An aspartate in a loop of this target, a DUF982 domain-containing protein from the Rhizobium/Agrobacterium group, sits between two arginines of the starting antibody Fv. Beside it lie a glutamate and a patch of hydrophobic helical surface.

Target: MATGDWEKPVIIALPGFAHREVAGPFEALALLNEGWPTMAGAPFIKAKVACRAALEDRITPEQARRDFERAAREASRFQR

Starting design: VH: EVQLQQSGAELVRAGSSVKMSCKASGYTFTKRYMNWVKQRPGQGLEWIGYINPGDGSTKYNEKFKGKTTLTVDKSSSTAYMQLRSLTSEDSAVYFCARISRLRRNGLFLYWGQGTTLTVSS VL: DISMTQGTSSLSARLGDRVTISCRASQDVNRNVNWYQQKPDGTVSLLIYYADILYSGVPSRFSGSGSGTDYSLTISTLEQEDIATYFCQQTNSLPFTFGGGTKLEIK

Here is the predicted structure of the unmutated complex.
Amino acid sequence: MATGDWEKPVIIALPGFAHREVAGPFEALALLNEGWPTMAGAPFIKAKVACRAALEDRITPEQARRDFERAAREASRFQR
Amino acid sequence: EVQLQQSGAELVRAGSSVKMSCKASGYTFTKRYMNWVKQRPGQGLEWIGYINPGDGSTKYNEKFKGKTTLTVDKSSSTAYMQLRSLTSEDSAVYFCARISRLRRNGLFLYWGQGTTLTVSS
Amino acid sequence: DISMTQGTSSLSARLGDRVTISCRASQDVNRNVNWYQQKPDGTVSLLIYYADILYSGVPSRFSGSGSGTDYSLTISTLEQEDIATYFCQQTNSLPFTFGGGTKLEIK
């Protein structure tokens, strides 16, 4: 049963966010804006733009999900 | 372009019922919840409820249960609000407003122009 | 129900002034606060969502801030077109509730 905009939540395991389930663009944007591990990469910027666009009904939630996943993968690389 | 076009001003007698409309265009009508909001002078804005146009399911603010009925006509992409047993307290401007997604997030991206209801005794 | 209180129902300021409109929730709303503008002709539009995110197309002179129970909307440099009534809204829980509005006038 879906509790957010994304049928499948994105699972992240980053410092400060360990084992978080992210259910949609609103939750994702909140995380990106508060303590995201890296703010330098193109995936981070694209994820923020995409999540805002999804919340403003300019793109689908699923499009934003893909960009957020990329940002999460990029952030995990900077941990090790 | 998303547009919500509401029906015209109404002047009705106390005790009667009224049904006003909100015609939607520029998006897939069944994919976004429609909300209704009441504005009385000096009372600010009050959320009345929402309807899922896909299946007709509704959620009402308890304050408006029994007063209001929300419906949709999918074929005309139109949402309706009926108010019954009208009193002077029902005199207000009523807005339809569409949220940003199908689920209930309360972010009202688009508003209709409002329908003024005046209830006379 | 969560009540939203705007402490000022009417506010006058001069062109170019910095204007701040406050909004207090009766309990923590976890930054689930939006701000709307209602022009004198009755037209309502979104300005700010999630306390501080500027809706695309809204002039950058508008900003939002706050957390917990205390939130505010700021217009950094007041312009003539900003004559309007401003409403905060909480979406943390149903029923969605609005502040009483702050009517902004230019003197």

Numbering runs sequentially along each chain. That aspartate is target D57, and it forms salt bridges with heavy R32 and R98, while heavy L109 rests against it and target E56. The light chain's CDR-L2 region covers target F26, L29, A30, R52, L55 and E56. All structures and outcomes here come from computer prediction, not from experiment.

## Light 50

Light Y50→V is predicted to be unfavorable for binding. The CDR-L2 tyrosine lies across target F26 and A30, and with valine the model cannot place the antibody reliably. A short, branched side chain probably cannot cover the same helical surface, so tyrosine stays.

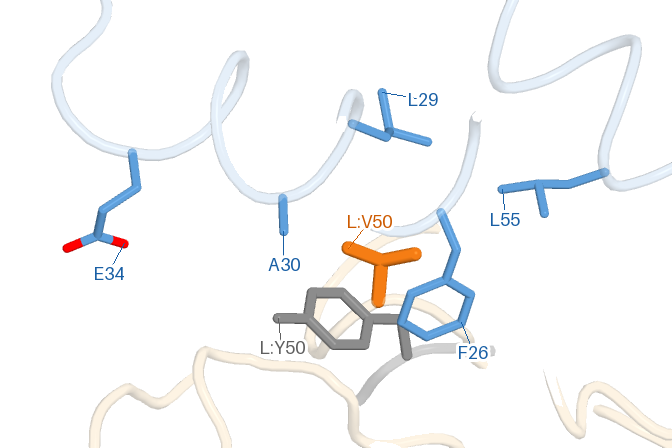
Light Y50→V near target F26 and A30, with the old side chain gray, the new one orange and the target blue. Here and below, any dashes link polar atoms that lie close in one sampled model; a bond that most other predictions lack is treated as absent in the text.

## Light 49

Light Y49→R rates as strongly affinity-reducing in the prediction. This framework tyrosine touches target L55 and E56 and hydrogen-bonds to the glutamate. Arginine might seem a natural partner for an acid, but no dependable pose emerges, suggesting that the ring's shape matters. The swap is dropped.

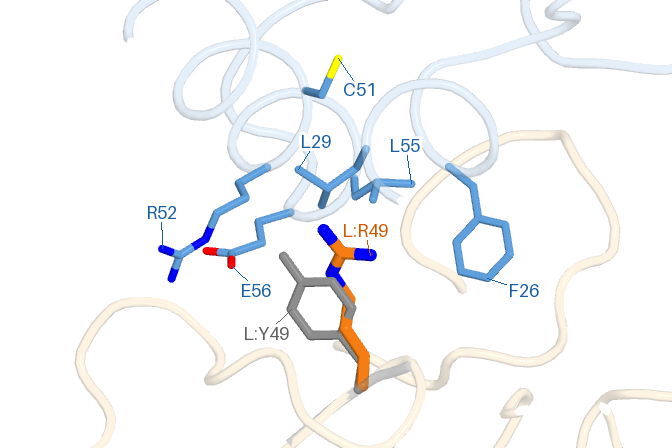
Light Y49→R, overlaid on the earlier pose, near target L55 and E56.

## Heavy 101 and 103, light 55

The verdict on heavy R101→V + heavy R103→P + light Y55→R is improved predicted binding. The old CDR-H3 arginines only graze the target's N-terminal loop. Heavy V101 now makes a backbone-to-backbone hydrogen bond with target G4 and nestles against G4, P25 and P61, while heavy P103 brushes target A2. Light R55 keeps the tyrosine's contact with target E56.

The pose shifts, costing light S56 its side-chain hydrogen bonds and light Y49 its contact with target L55. No swap can be credited alone, and all three enter the working design.

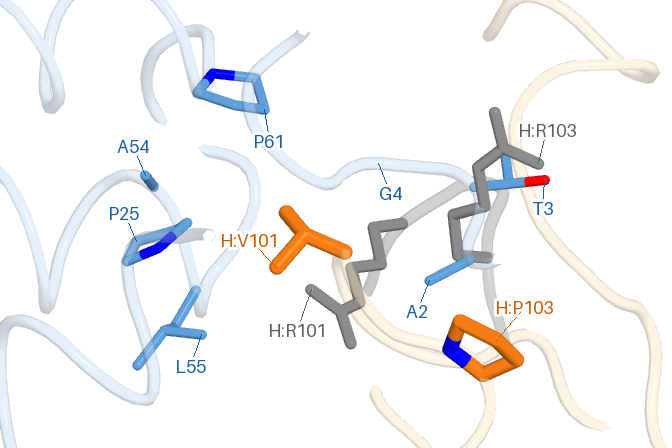
Heavy R101→V + R103→P near target A2, G4, P25 and P61.

## Light 49 again

Light Y49→N is expected to be very unfavorable for binding. Asparagine can form hydrogen bonds, but it lacks the reach and flat face that tyrosine presents to target E56, and the pose becomes uncertain. As with arginine, polarity alone seems insufficient, and tyrosine remains.

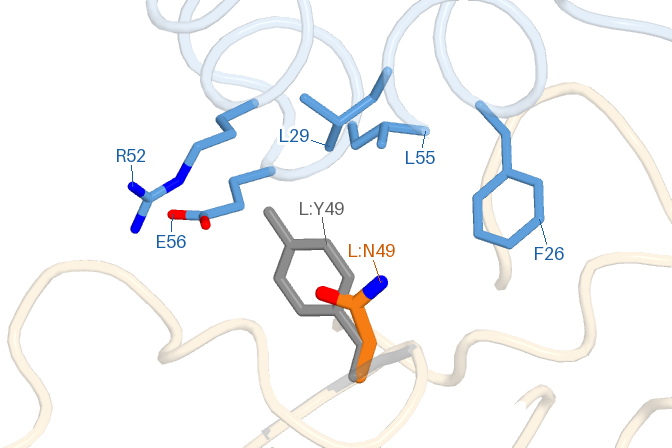
Light Y49→N, overlaid on the earlier pose, near target L55 and E56.

## Heavy 105 and light 56

Heavy N105→S + light S56→Q comes out as affinity-enhancing in the model. In CDR-H3, the asparagine hardly reaches target L55, whereas serine settles against target F26. The longer glutamine preserves the backbone hydrogen bond to target E56 and also leans on target R58.

Nearby, heavy V101 gains a backbone hydrogen bond to target D57, and heavy L102 trades target D5 for F26 and L55, more natural company for leucine. Both swaps are kept.

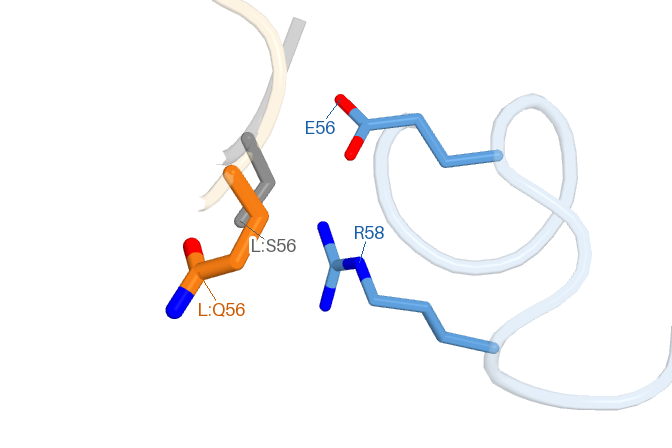
Light S56→Q beside target E56 and R58.

## Heavy 100 and 102

The call on heavy S100→R + heavy L102→V is sharply reduced predicted binding. Before the swaps, the serine hydrogen-bonds to the backbone of target L55, and the leucine touches target G4, F26 and L55. Afterward, the model finds no convincing arrangement. Arginine may be too large for the serine's place, but this variant cannot separate the swaps, and neither is adopted.

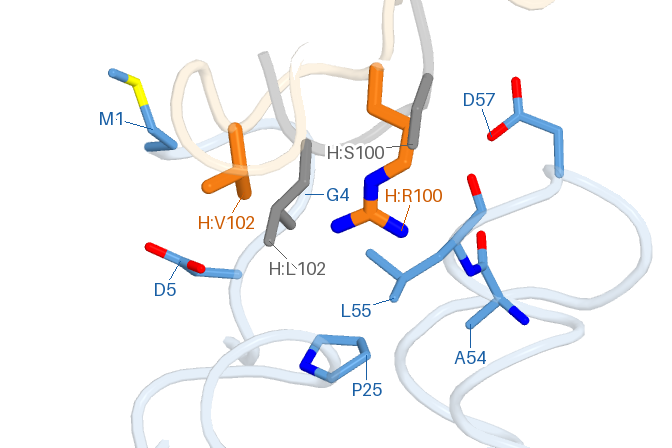
Heavy S100→R + L102→V, overlaid on the earlier pose, near target G4, L55 and D57.

## Heavy 31 and 105, light 53

Heavy K31→H + heavy S105→W + light I53→M is predicted to be highly unfavorable for binding. Heavy 31, in CDR-H1, makes no lasting contact either way. Tryptophan touches target L55 as well as F26, while methionine keeps the isoleucine's contact with target L29 but loses R52. Heavy S100 also loses its hydrogen bond, perhaps because the bulky ring displaces the loop. The working design is unchanged.

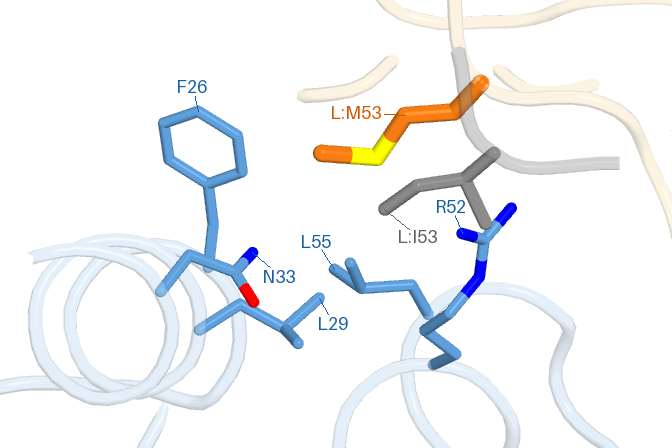
Light I53→M near target L29 and R52.

## Heavy 50

Heavy Y50→R registers as affinity-enhancing in the prediction. Neither side chain at this CDR-H2 position holds a steady contact with the target. Elsewhere, heavy L102 gains target P25 and light Y49 regains target L55, while heavy V101 stops resting on target G4. The contacts offer no direct explanation, but the arginine carries forward.

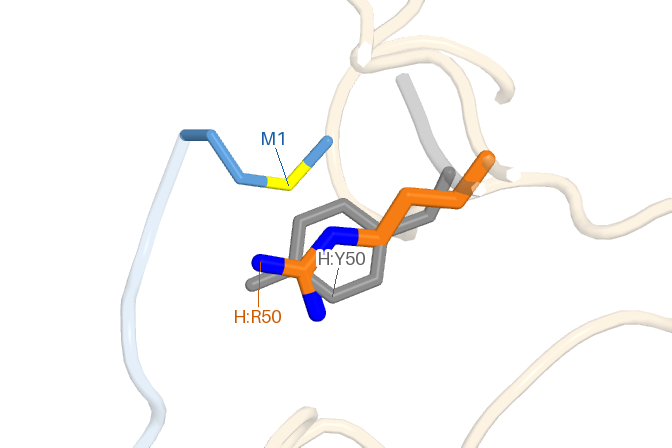
Heavy Y50→R with target M1.

## Heavy 101 and 103

The verdict on heavy V101→R + heavy P103→R is much weaker predicted binding. Back at heavy 101, arginine retains the backbone hydrogen bond to target D57 and the contact with P61, but no longer fits against D57. At heavy 103, the proline's contact with target T3 gives way to a faint touch on D5. Heavy R104 loses its salt bridge to that aspartate.

Even beside acidic residues, this part of the loop seems to prefer compact side chains. Valine and proline stay.

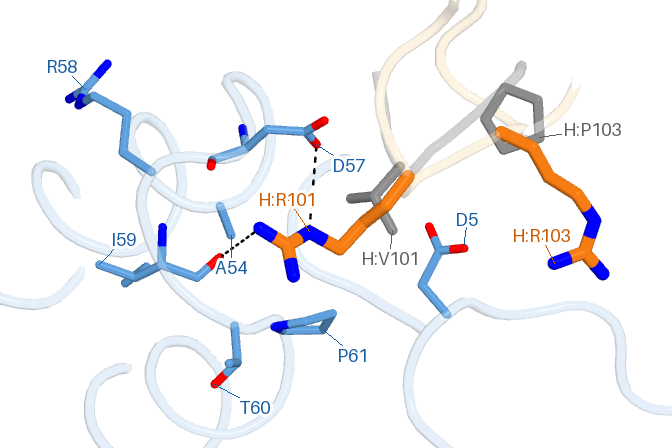
Heavy V101→R + P103→R near target D5, D57 and P61.

## Heavy 100 and light 55

Heavy S100→D + light R55→K is computed to be very unfavorable for binding. The serine bonds to the backbone of target L55 and the arginine lies against target E56, but the variant has no trustworthy pose. Aspartate brings negative charge close to target E56 and D57, a plausible penalty, although lysine may contribute too. Both are set aside.

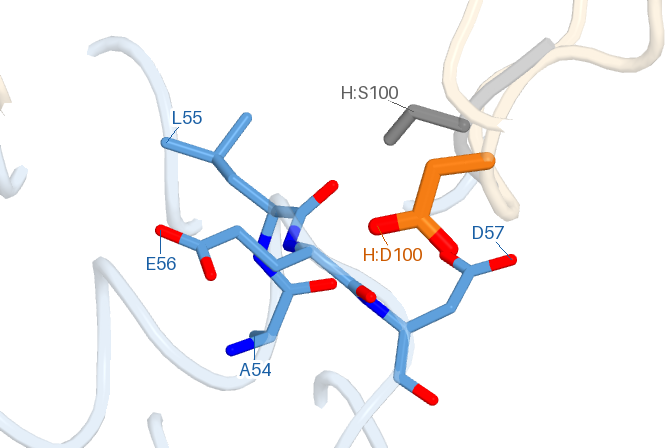
Heavy S100→D, overlaid on the earlier pose, near target L55, E56 and D57.

## Light 55

Light R55→H rates as strongly affinity-reducing in the model. Histidine keeps the contact with target E56 and even adds a hydrogen bond. Across the interface, however, heavy L102, P103 and L107 lose their contacts with target P25, T3 and L55, respectively. Those losses, along with the loss of a full positive charge beside the glutamate, may outweigh the bond. Arginine is retained.

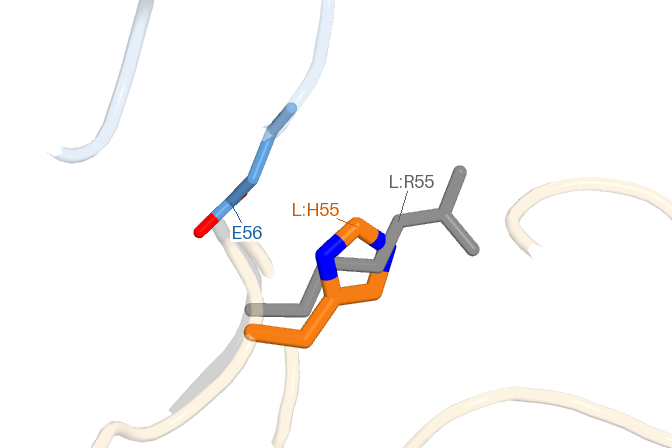
Light R55→H beside target E56.

## Heavy 99 and 104

The call on heavy I99→T + heavy R104→K is greatly reduced predicted binding. The isoleucine only skims target D57, while the arginine forms a salt bridge with target D5. Neither replacement makes a stable contact, and heavy S100 and L107 both let go of target L55. Lysine keeps the charge but lacks arginine's broad bonding group, which may be part of the cause. Neither swap is kept.

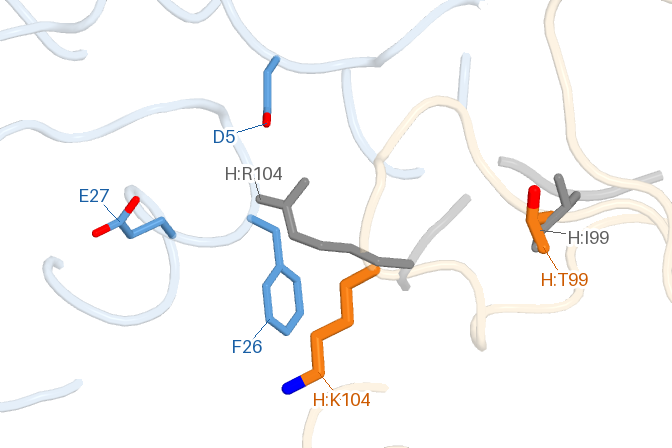
Heavy I99→T + R104→K near target D5, F26 and E27.

## Heavy 101

Heavy V101→G is expected to be unfavorable for binding. Glycine keeps the backbone hydrogen bond to target D57 and makes another with G4, but has no side chain to set against D57 and P61. Heavy R104 also loses its salt bridge to target D5. Valine probably both fills space and steadies the loop, and it stays.

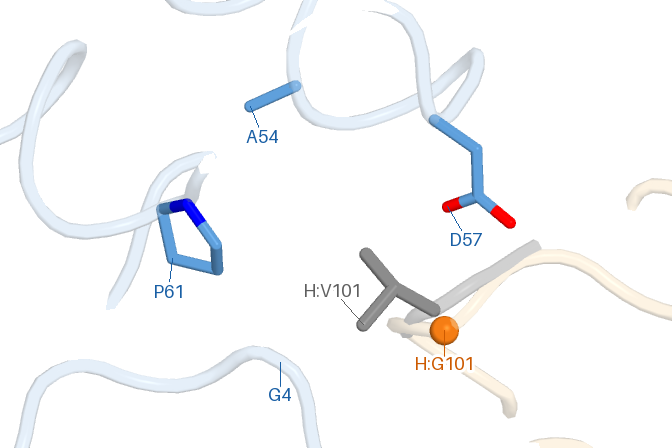
Heavy V101→G near target G4, D57 and P61.

## Heavy 103 and 107

Heavy P103→V + heavy L107→M comes out as roughly affinity-neutral in the prediction. Valine gives up the proline's contact with target T3, while methionine extends the leucine's reach from target L55 to E56. Gains and losses may cancel, or both may be small. The working design stays as it is.

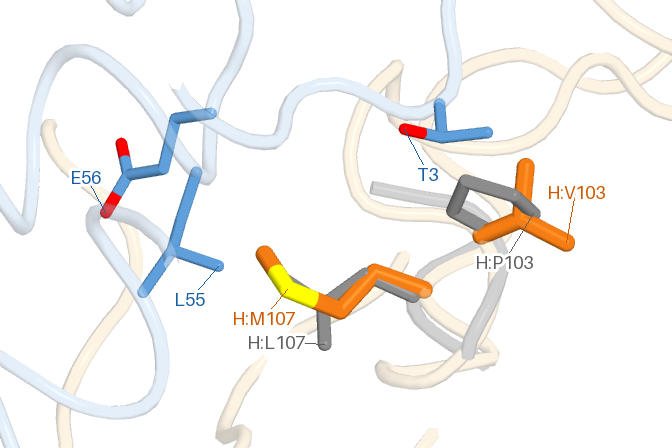
Heavy P103→V + L107→M near target T3, L55 and E56.

## Heavy 102

The verdict on heavy L102→V is improved predicted binding. Leucine touches target G4, D5, P25 and L55, and valine keeps only G4 and L55. Heavy S105 returns to target F26, while light Y49 loses target L55. The smaller side chain may let the loop sit more comfortably, and the swap is adopted. It also points to heavy S100→R as the likelier problem in the earlier pair, though the background has since changed.

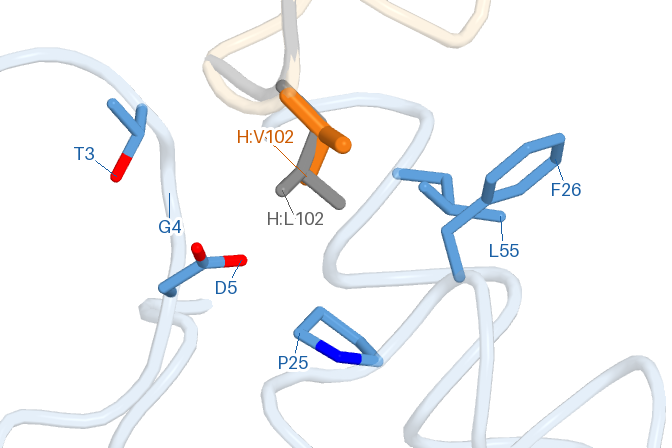
Heavy L102→V near target G4, D5, P25 and L55.

## What this target wants

That variant is the best overall, with a confidently modelled interface and far better predicted binding than the start. It carries heavy Y50→R + R101→V + L102→V + R103→P + N105→S and light Y55→R + S56→Q.

Final design: VH: EVQLQQSGAELVRAGSSVKMSCKASGYTFTKRYMNWVKQRPGQGLEWIGRINPGDGSTKYNEKFKGKTTLTVDKSSSTAYMQLRSLTSEDSAVYFCARISVVPRSGLFLYWGQGTTLTVSS VL: DISMTQGTSSLSARLGDRVTISCRASQDVNRNVNWYQQKPDGTVSLLIYYADILRQGVPSRFSGSGSGTDYSLTISTLEQEDIATYFCQQTNSLPFTFGGGTKLEIK

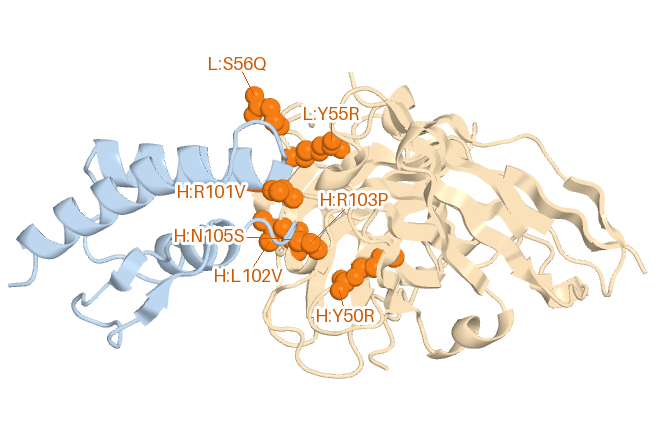
The final complex, with the target pale blue, the binder pale orange and side chains that differ from the start as orange spheres.

The predictions favor well-placed arginines at the target's acids. Heavy R32 and R98, never varied, pair with target D57. Heavy R104 bridges target D5 and E27, and light R55 lies against target E56. Between those charges they favor a compact CDR-H3, with a small hydrogen-bond donor at heavy 100, valines at 101 and 102, proline at 103 and serine at 105. On the helical surface, they favor tyrosines at light 49 and 50, with light I53 covering target L29 and R52 and light Q56 reaching target R58.

They argue against replacing those tyrosines with the non-aromatic residues tried, putting histidine at light 55 or stripping heavy 101 to glycine. Charge at heavy 100, arginines at heavy 101 and 103, lysine at heavy 104 and bulk at heavy 105 also look risky, though each was tried only alongside other swaps.